Substitutions at a nanobody interface with a VapC family toxin

An arginine, offering both a positive charge and a long stem to pack against, stands out in this site on a VapC family toxin from a type II toxin-antitoxin system of a Deltaproteobacteria bacterium. Around it, helices present a mixture of nonpolar and charged side chains. All structures and binding effects described here are computed, and none has been measured.

Target sequence: MIFVDSNIPMYAAGKPSEFKEACIQFLLKIEQLKVQAASSVEVLQEILHRFYALRRLQEGVEVYQRFRALPLHFFEIKVEDLDEAKEILISSHHLSSRDAIHLAVMRRNKINKIVTYDRGFLNVKALKVLLPHQV

Starting nanobody: QVQLQESGGGLVQAGGSLRLSCAASGNISNYLSVGWYRQAPGKEREFVAGIIFDGTLYADSVKGRFTISRDNAKNTVYLQMNSLKPEDTAVYYCAAYDSDNEEYYWGQGTQVTVSS

Folding the sequences together gives this model.
């Protein structure tokens, strides 16, 4: 099972780029059930937050809806995930707070693979970091 | 509850065209992901076409002949089928994924019969 970071649906929905097509093809593999995938409610919140902050909420709602509709599992966030994210941030300078939450959720659910363009995850021990085209 | 209704099937000669529609109704909030599948008699249901954002994916057997498209205002997904062959004869289904229950919702299907 592979965890899908927020930048994947963001690039798939964004302007034409070399990343867009790879993200679209990856998401279509999920729709075909060729890839067993998960994400979290924090990823959904991040999508809404970014588009709201940019004054582009309607686009954010569209990205949310299309990503939410894919055949993948969305993990809940628990206080214990935030407790672990706090400890990750104290011991690591390479992850943002949201990335630390993603890592905490992944660990609680025994997920050790992530698809992302965020290089901060490369420093995480026992974590396989994949780009969309490598899946 | 989400309800899916396929339409546009029928009998067509080889080389002909059909356009299928899948209209979604009911509680269709943000859970709707729609793709096209088909099932020939005595065979397993197989993927035909999928669409996300502005990207599409097709089964190899239909590439270049079928085109999937979406009208969000009508909550409708289309499958334009050109250059039809007898091996395209099947019941065509649209499907929506319910991520809360991790289950597909299927329509009743629409029959496509391609005669030589």
């Amino acid at each position: 099972m592979i965890f899908v970071d927020s930048n994947i649906p963001m690039y798939a929905a964004g302007k034409p780029s070399e990343f867009k097509e790879a993200c679209i093809q990856f998401l279509l593999k999920i729709e075909q059930l060729k890839v067993q995938a998960a994400s979290s409610v924090e990823v959904l919140q991040e999508i809404l937050h970014r588009f709201y902050a940019l004054r582009r909420l309607q686009e954010g709602v569209e990205v949310y809806q299309r990503f939410r509709a894919l055949p993948l599992h969305f993990f809940e966030i628990k206080v214990e995930d935030l407790d672990e994210a706090k400890e990750i941030l104290i011991s690591s300078h390479h992850l943002s707070s949201r990335d630390a939450i993603h890592l905490a959720v992944m660990r609680r659910n025994k997920i050790n693979k992530i698809v992302t363009y965020d290089r901060g995850f490369l420093n995480v021990k026992a974590l396989k970091v994949l780009l969309p085209h490598q899946v | 509850q989400v309800q899916l209704q396929e339409s546009g099937g029928g009998l067509v000669q080889a080389g002909g065209s059909l356009r299928l529609s899948c209209a979604a109704s009911g509680n269709i909030s943000n859970y709707l992901s729609v793709g096209w599948y088909r099932q020939a008699p005595g065979k397993e249901r197989e993927f035909v076409a999928g669409i996300i954002f502005d990207g599409t994916l097709y089964a190899d057997s239909v590439k270049g002949r079928f085109t999937i498209s979406r009208d969000n205002a009508k909550n409708t997904v289309y499958l334009q089928m050109n250059s039809l062959k007898p091996e395209d004869t099947a019941v065509y289904y649209c499907a929506a994924y319910d991520s809360d229950n991790e289950e597909y919702y299927w329509g009743q299907g629409t029959q496509v019969t391609v005669s030589s």

Numbering is sequential along each chain, not by an antibody scheme. The arginine, target Arg66, initially meets binder Phe53 and Asn72, with the like-charged binder Arg70 nearby. Each round makes substitutions in the incumbent, the best binder so far, and is judged against it.

1. G35Y/F53W/D100N is predicted to be deleterious. In the incumbent, Gly35 grazes target Glu31, Phe53 rests on a largely nonpolar patch, and Asp100 forms a salt bridge with target Arg68. The variant adds bulk and removes a charge, but it has no reliable pose, and the effects cannot be separated.

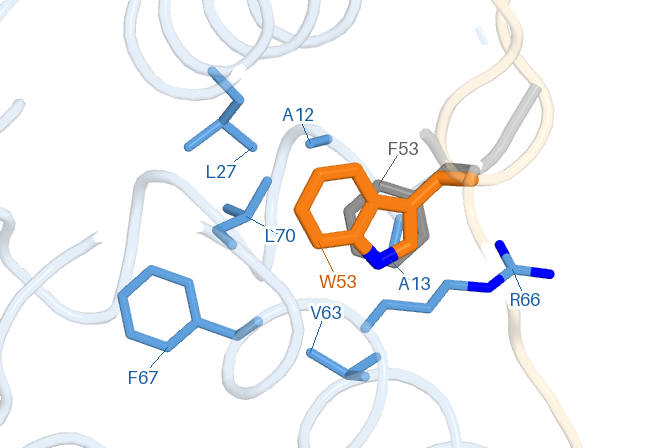
F53W near target Ala12, Val63 and Arg66, with the old side chain gray, the new one orange and target residues blue. The close-ups each come from a single predicted structure, whose polar contacts are dashed; the text goes by what most predictions agree on, which may be fewer bonds.

2. With E102Q in CDR3, the modelled interaction gets weaker. Glu102 hydrogen-bonds to target His73, whereas the variant cannot be placed with confidence. Glutamine has nearly the same shape, which suggests that the charge matters.

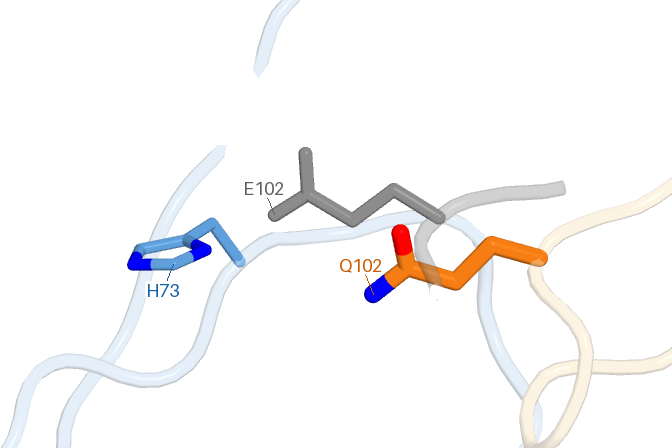
E102Q beside target His73.

3. N30H/L57I weakens the modelled interaction. Asn30 in CDR1 lies against target Gln65, and Leu57 in CDR2 against target Leu28 and Gln32. Either new shape might fit poorly, but the variant's contacts are uncertain.

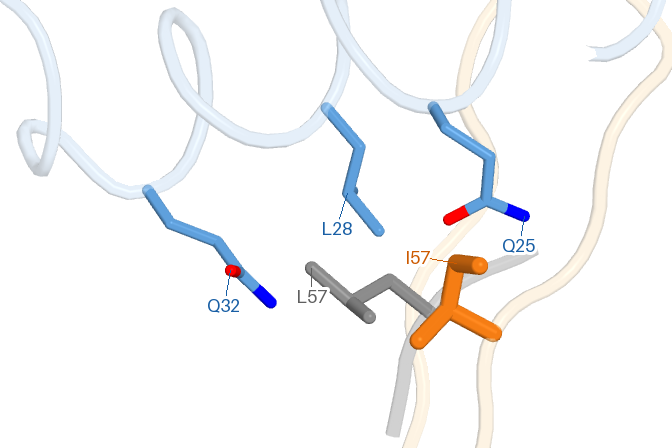
L57I with target Gln25, Leu28 and Gln32.

4. F53W alone is predicted to be deleterious. The CDR2 phenyl ring nestles among target Ala12, Ala13, Val63 and Arg66. Tryptophan yields no dependable pose, perhaps because its indole is too large for this pocket.

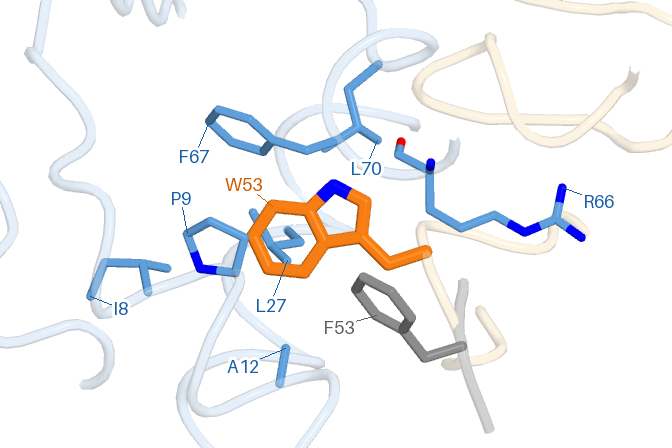
F53W overlaid on the earlier pose, near target Pro9, Ala12, Arg66 and Phe67.

5. S33L in CDR1 makes the modelled interaction weaker. Ser33 sits against target Ala69, where a branched, nonpolar leucine may be hard to accommodate, although its placement is unresolved.

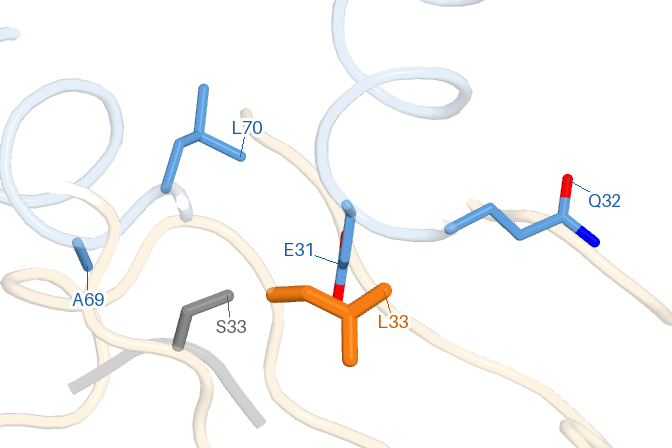
S33L overlaid on the earlier pose, near target Glu31, Ala69 and Leu70.

6. For Y31M, the predicted effect is deleterious. Tyr31 in CDR1 leans on target Arg68, and methionine gives no trustworthy arrangement. A flat ring plausibly partners arginine better than a flexible chain does.

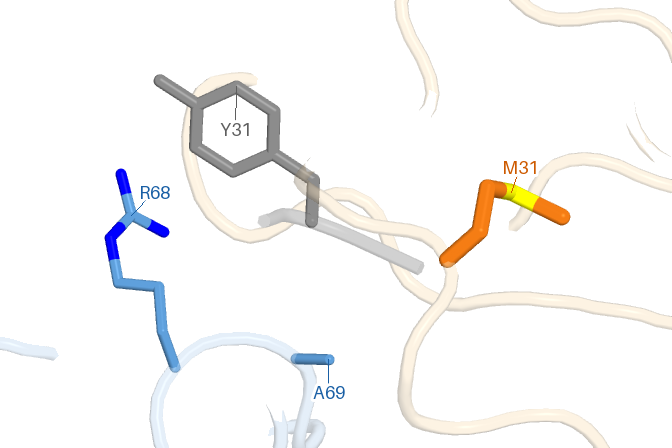
Y31M overlaid on the earlier pose, beside target Arg68 and Ala69.

7. G55Y is predicted to be deleterious, so the starting design remains the incumbent. Gly55 in CDR2 just brushes target Ile24 and Leu28. The variant's pose is uncertain, and there may be too little room for a ring.

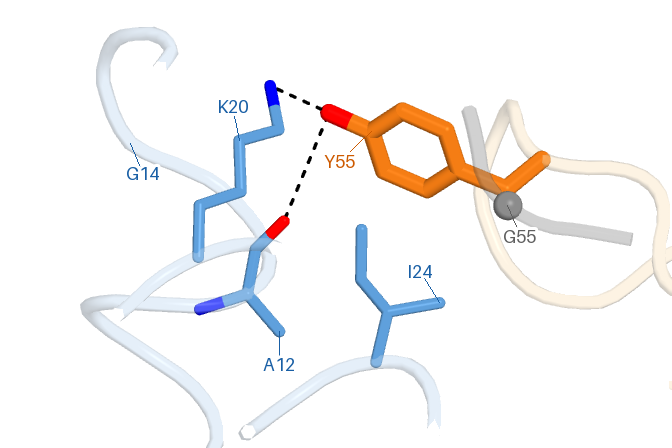
G55Y near target Ala12, Gly14, Lys20 and Ile24.

8. With S99G, the modelled interaction gets stronger, and the variant becomes the incumbent. Ser99 in CDR3 hydrogen-bonds to the side chain and backbone of target Arg68, while glycine only skims target Ala69. The nanobody shifts, bringing its Leu32 against target Arg66, Ala69 and Leu70 and giving up packing by its Asn30, Tyr31 and Phe47. Removing the side chain may permit a fit worth more than the lost bonds.

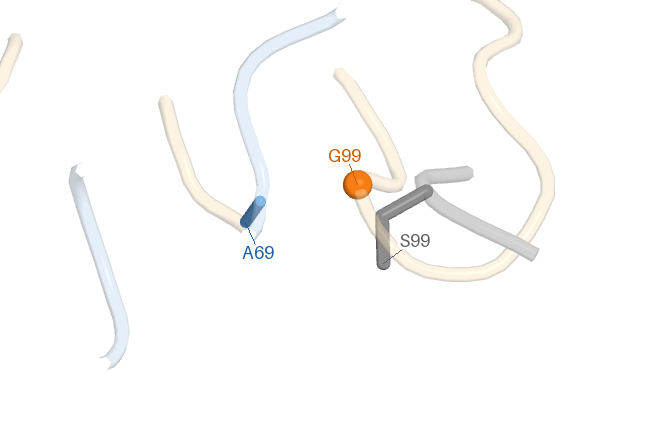
S99G beside target Ala69, with the old binder overlaid on the new pose.

9. S33T weakens the modelled interaction. Ser33 now hydrogen-bonds to target Glu31, but threonine finds no lasting partner. The pose moves, restoring packing between binder Phe47 and target Gln32 while breaking the bond from binder Tyr37 to that glutamine. The lost polar contacts may outweigh the gains.

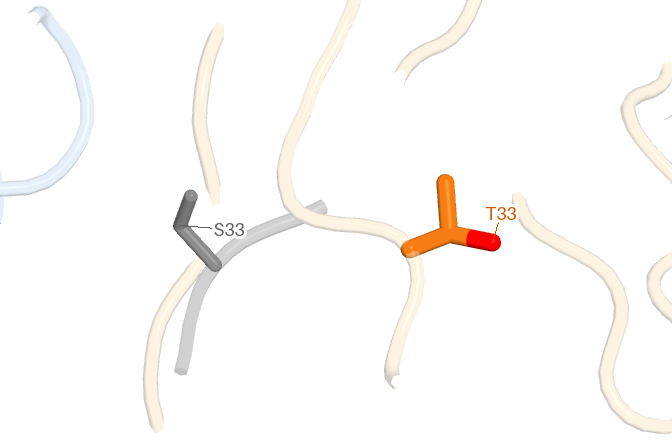
S33T with the old binder overlaid on the new pose and no target residue close enough to draw.

10. F53Y is predicted to be strongly deleterious. Phe53 is now surrounded by target Pro9, Ala12, Ala13, Leu27, Arg66 and Phe67, and tyrosine leaves no credible pose. Like tryptophan, it adds size and a polar group, which this mostly nonpolar pocket appears to tolerate poorly.

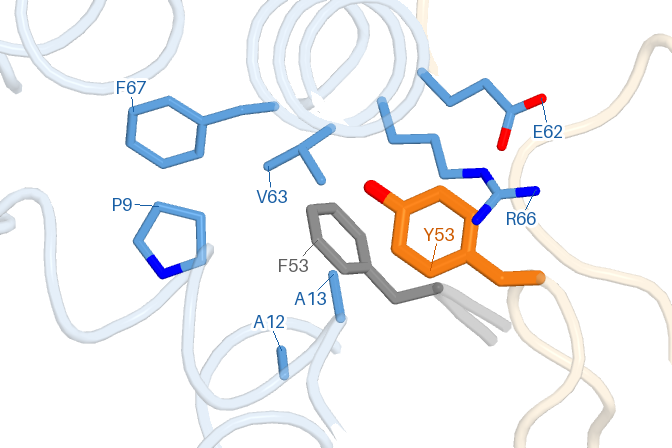
F53Y overlaid on the earlier pose, near target Pro9, Ala13, Arg66 and Phe67.

11. Y104R makes the modelled interaction much weaker. Tyr104 in CDR3 both rests against and hydrogen-bonds to target Glu31. Arginine could in principle pair with that acid, but no reliable pose emerges, and the contacts do not explain so large a loss.

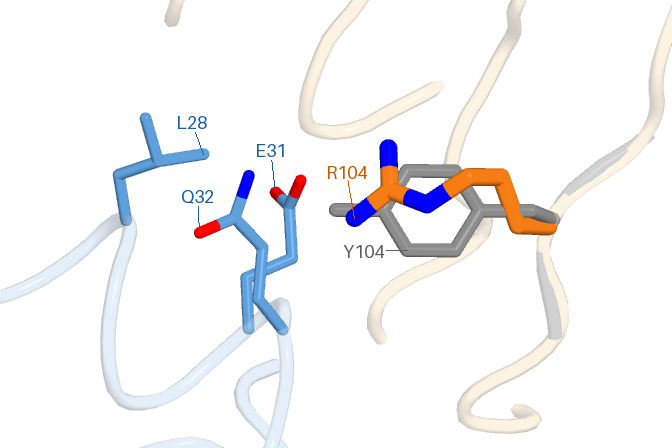
Y104R overlaid on the earlier pose, near target Leu28, Glu31 and Gln32.

12. L57V/N101T is predicted to be beneficial and is carried forward. Leu57 spans target Glu21, Ile24, Gln25 and Leu28, whereas the shorter valine keeps only the nonpolar Ile24 and Leu28. Binder Asp54 also escapes the like charge of target Glu62, though binder Ile52 loses target Leu28. Position 101 in CDR3 has no persistent contact before or after. Reduced repulsion may help, but neither substitution is tested alone.

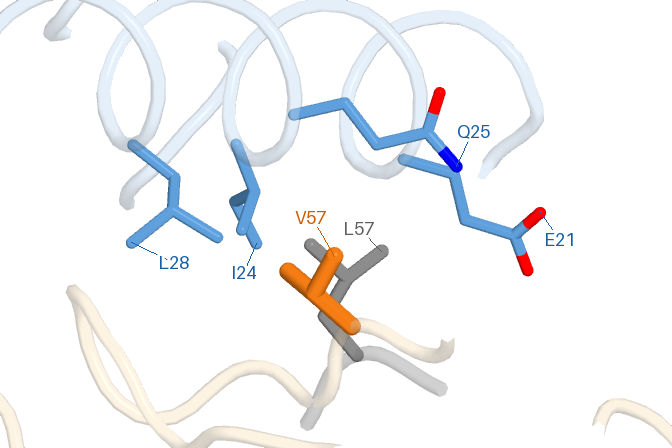
L57V with target Glu21, Ile24, Gln25 and Leu28.

13. S33T/G55S/D100H strengthens the modelled interaction, and all three substitutions are kept. Position 33 trades its bond to target Glu31 for packing on target Ala69 and a hydrogen bond to that residue's backbone. Ser55 settles against target Ile24, which glycine only grazes, and His100 lightly touches target Arg68, where aspartate has no steady partner. The pose shifts: binder Leu32 loses its packing, while binder Asn30 engages target Gln65 and Arg66, and binder Tyr31 meets target Tyr64. Since S33T alone is unfavorable in round 9, its effect may depend on context, or its companions may compensate.

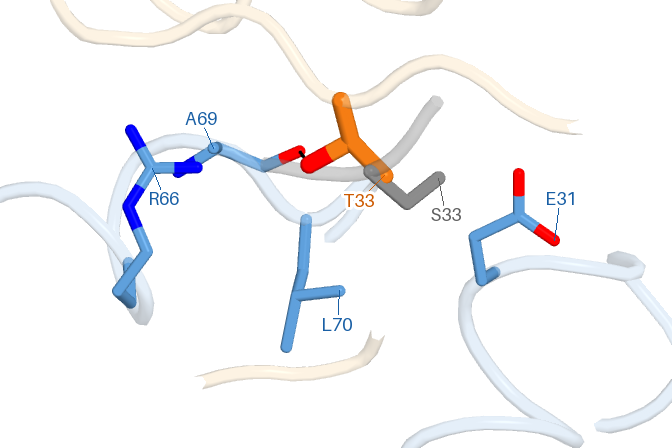
S33T near target Glu31, Arg66, Ala69 and Leu70, with the old binder overlaid on the new pose.

14. With G99Q, the modelled interaction gets far weaker. Gly99 bonds through its backbone to target Arg68. Glutamine instead lies against target Arg68 and Phe74 and bonds to the backbone of target Leu72, but the backbones of binder Asn30 and Leu32 lose their bonds to target Arg66. As with serine, a side chain here seems to interfere with the seating of CDR1.

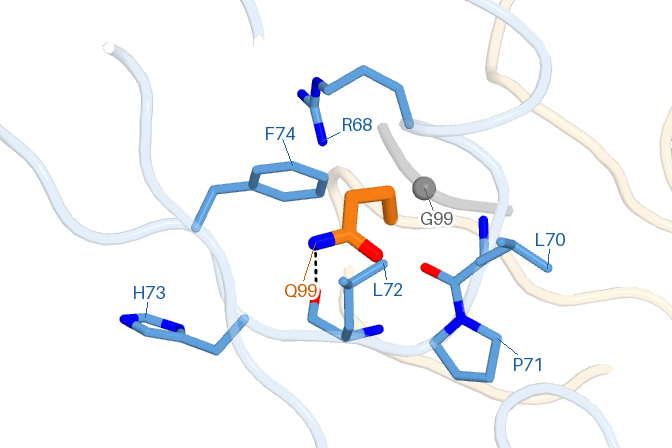
G99Q among target Arg68, Leu72 and Phe74.

15. T33L is predicted to be strongly deleterious. Thr33 fits against target Ala69 and bonds to its backbone, while the leucine variant cannot be reliably positioned. As in round 5, added bulk without a hydrogen-bonding group is a likely cause.

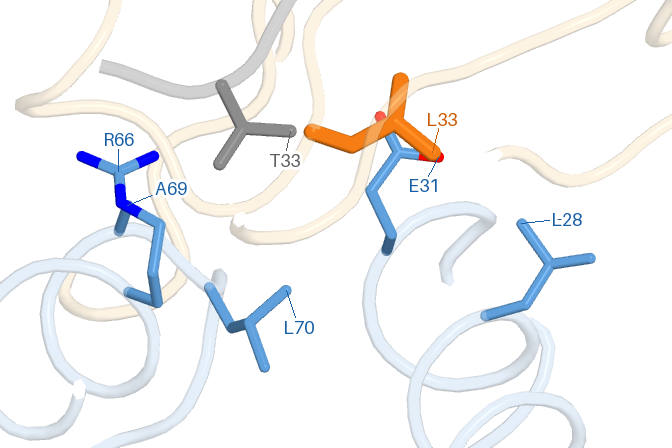
T33L overlaid on the earlier pose, near target Glu31, Ala69 and Leu70.

16. T33R gives a weaker modelled interaction. Arginine preserves threonine's contacts with target Ala69, reaches target Leu70 and forms a salt bridge with target Glu31. However, binder Asn30 and Leu32 again lose their backbone bonds to target Arg66, suggesting that the long side chain gains its contacts at the loop's expense.

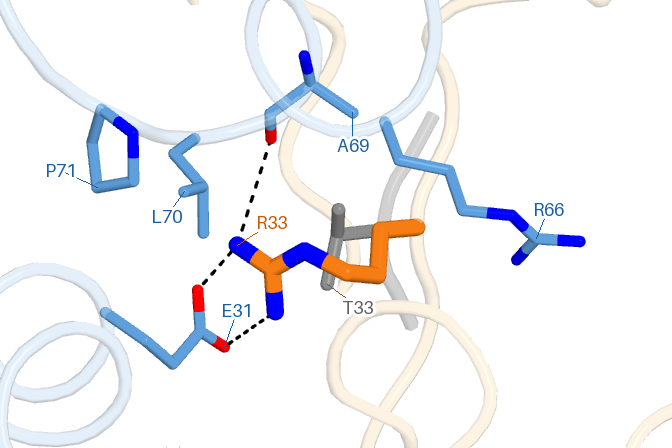
T33R with target Glu31, Arg66, Ala69 and Leu70.

17. Y104R is predicted to be beneficial and is retained. In this incumbent, Tyr104 lies on target Leu33 and Pro71. Arginine instead forms a salt bridge with target Glu31 and hydrogen-bonds to its backbone. The contrast with round 11 may reflect the altered pose, in which the substitution no longer sacrifices a tyrosine bond to that acid.

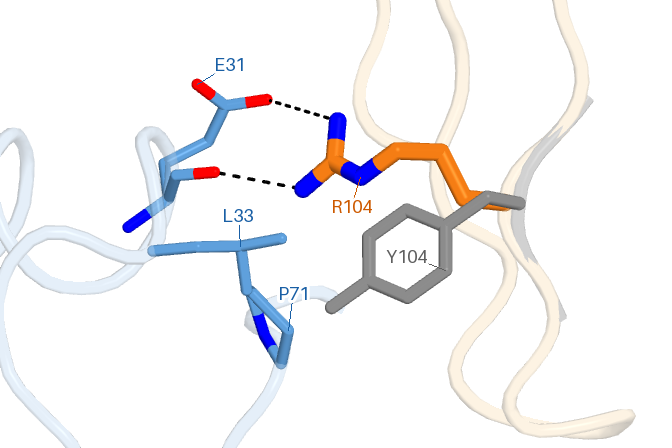
Y104R with target Glu31, Leu33 and Pro71.

The best design overall comes from round 17 and carries S33T/G55S/L57V/S99G/D100H/N101T/Y104R. Its modelled interaction is far stronger than that of the starting nanobody, and its interface is predicted with confidence.

Final sequence: QVQLQESGGGLVQAGGSLRLSCAASGNISNYLTVGWYRQAPGKEREFVAGIIFDSTVYADSVKGRFTISRDNAKNTVYLQMNSLKPEDTAVYYCAAYDGHTEERYWGQGTQVTVSS

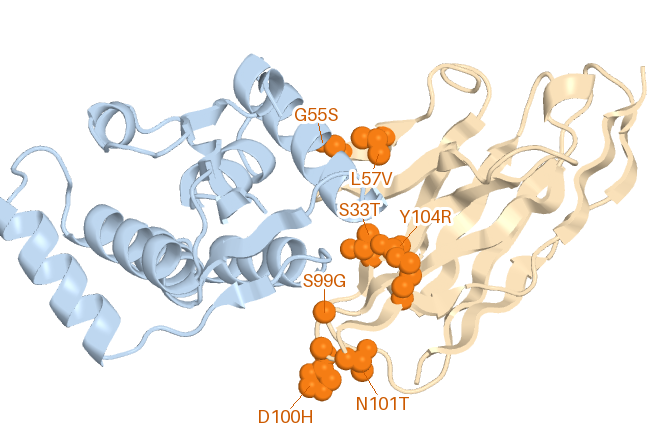
The final complex, with the target pale blue, the binder pale orange and side chains that differ from the start as orange spheres.

Against this target, the predictions favor a binder anchored by Phe53 in the pocket formed by target Pro9, Ala12, Ala13, Leu27, Arg66 and Phe67. Beside it, the aliphatic Ile52 and Val57 and the small Ser55 of the binder cover the helix bearing target Ile24 and Leu28, and binder Asp54 pairs with target Lys20. Aromatic binder residues Tyr31 and Tyr97 lie along the stretch from target Tyr64 to Pro71.

The predictions also favor a small hydroxyl side chain at binder position 33 and glycine at 99, a combination compatible with CDR1 backbone bonds to target Arg66. Target Glu31 takes a hydrogen bond from framework Tyr37 and, in the final pose, a salt bridge from binder Arg104. The changes to avoid in the binder are larger or more polar rings at 53, bulky residues at 33, 55 or 99, methionine in place of the ring at 31, and new local contacts that cost CDR1 its hold on target Arg66.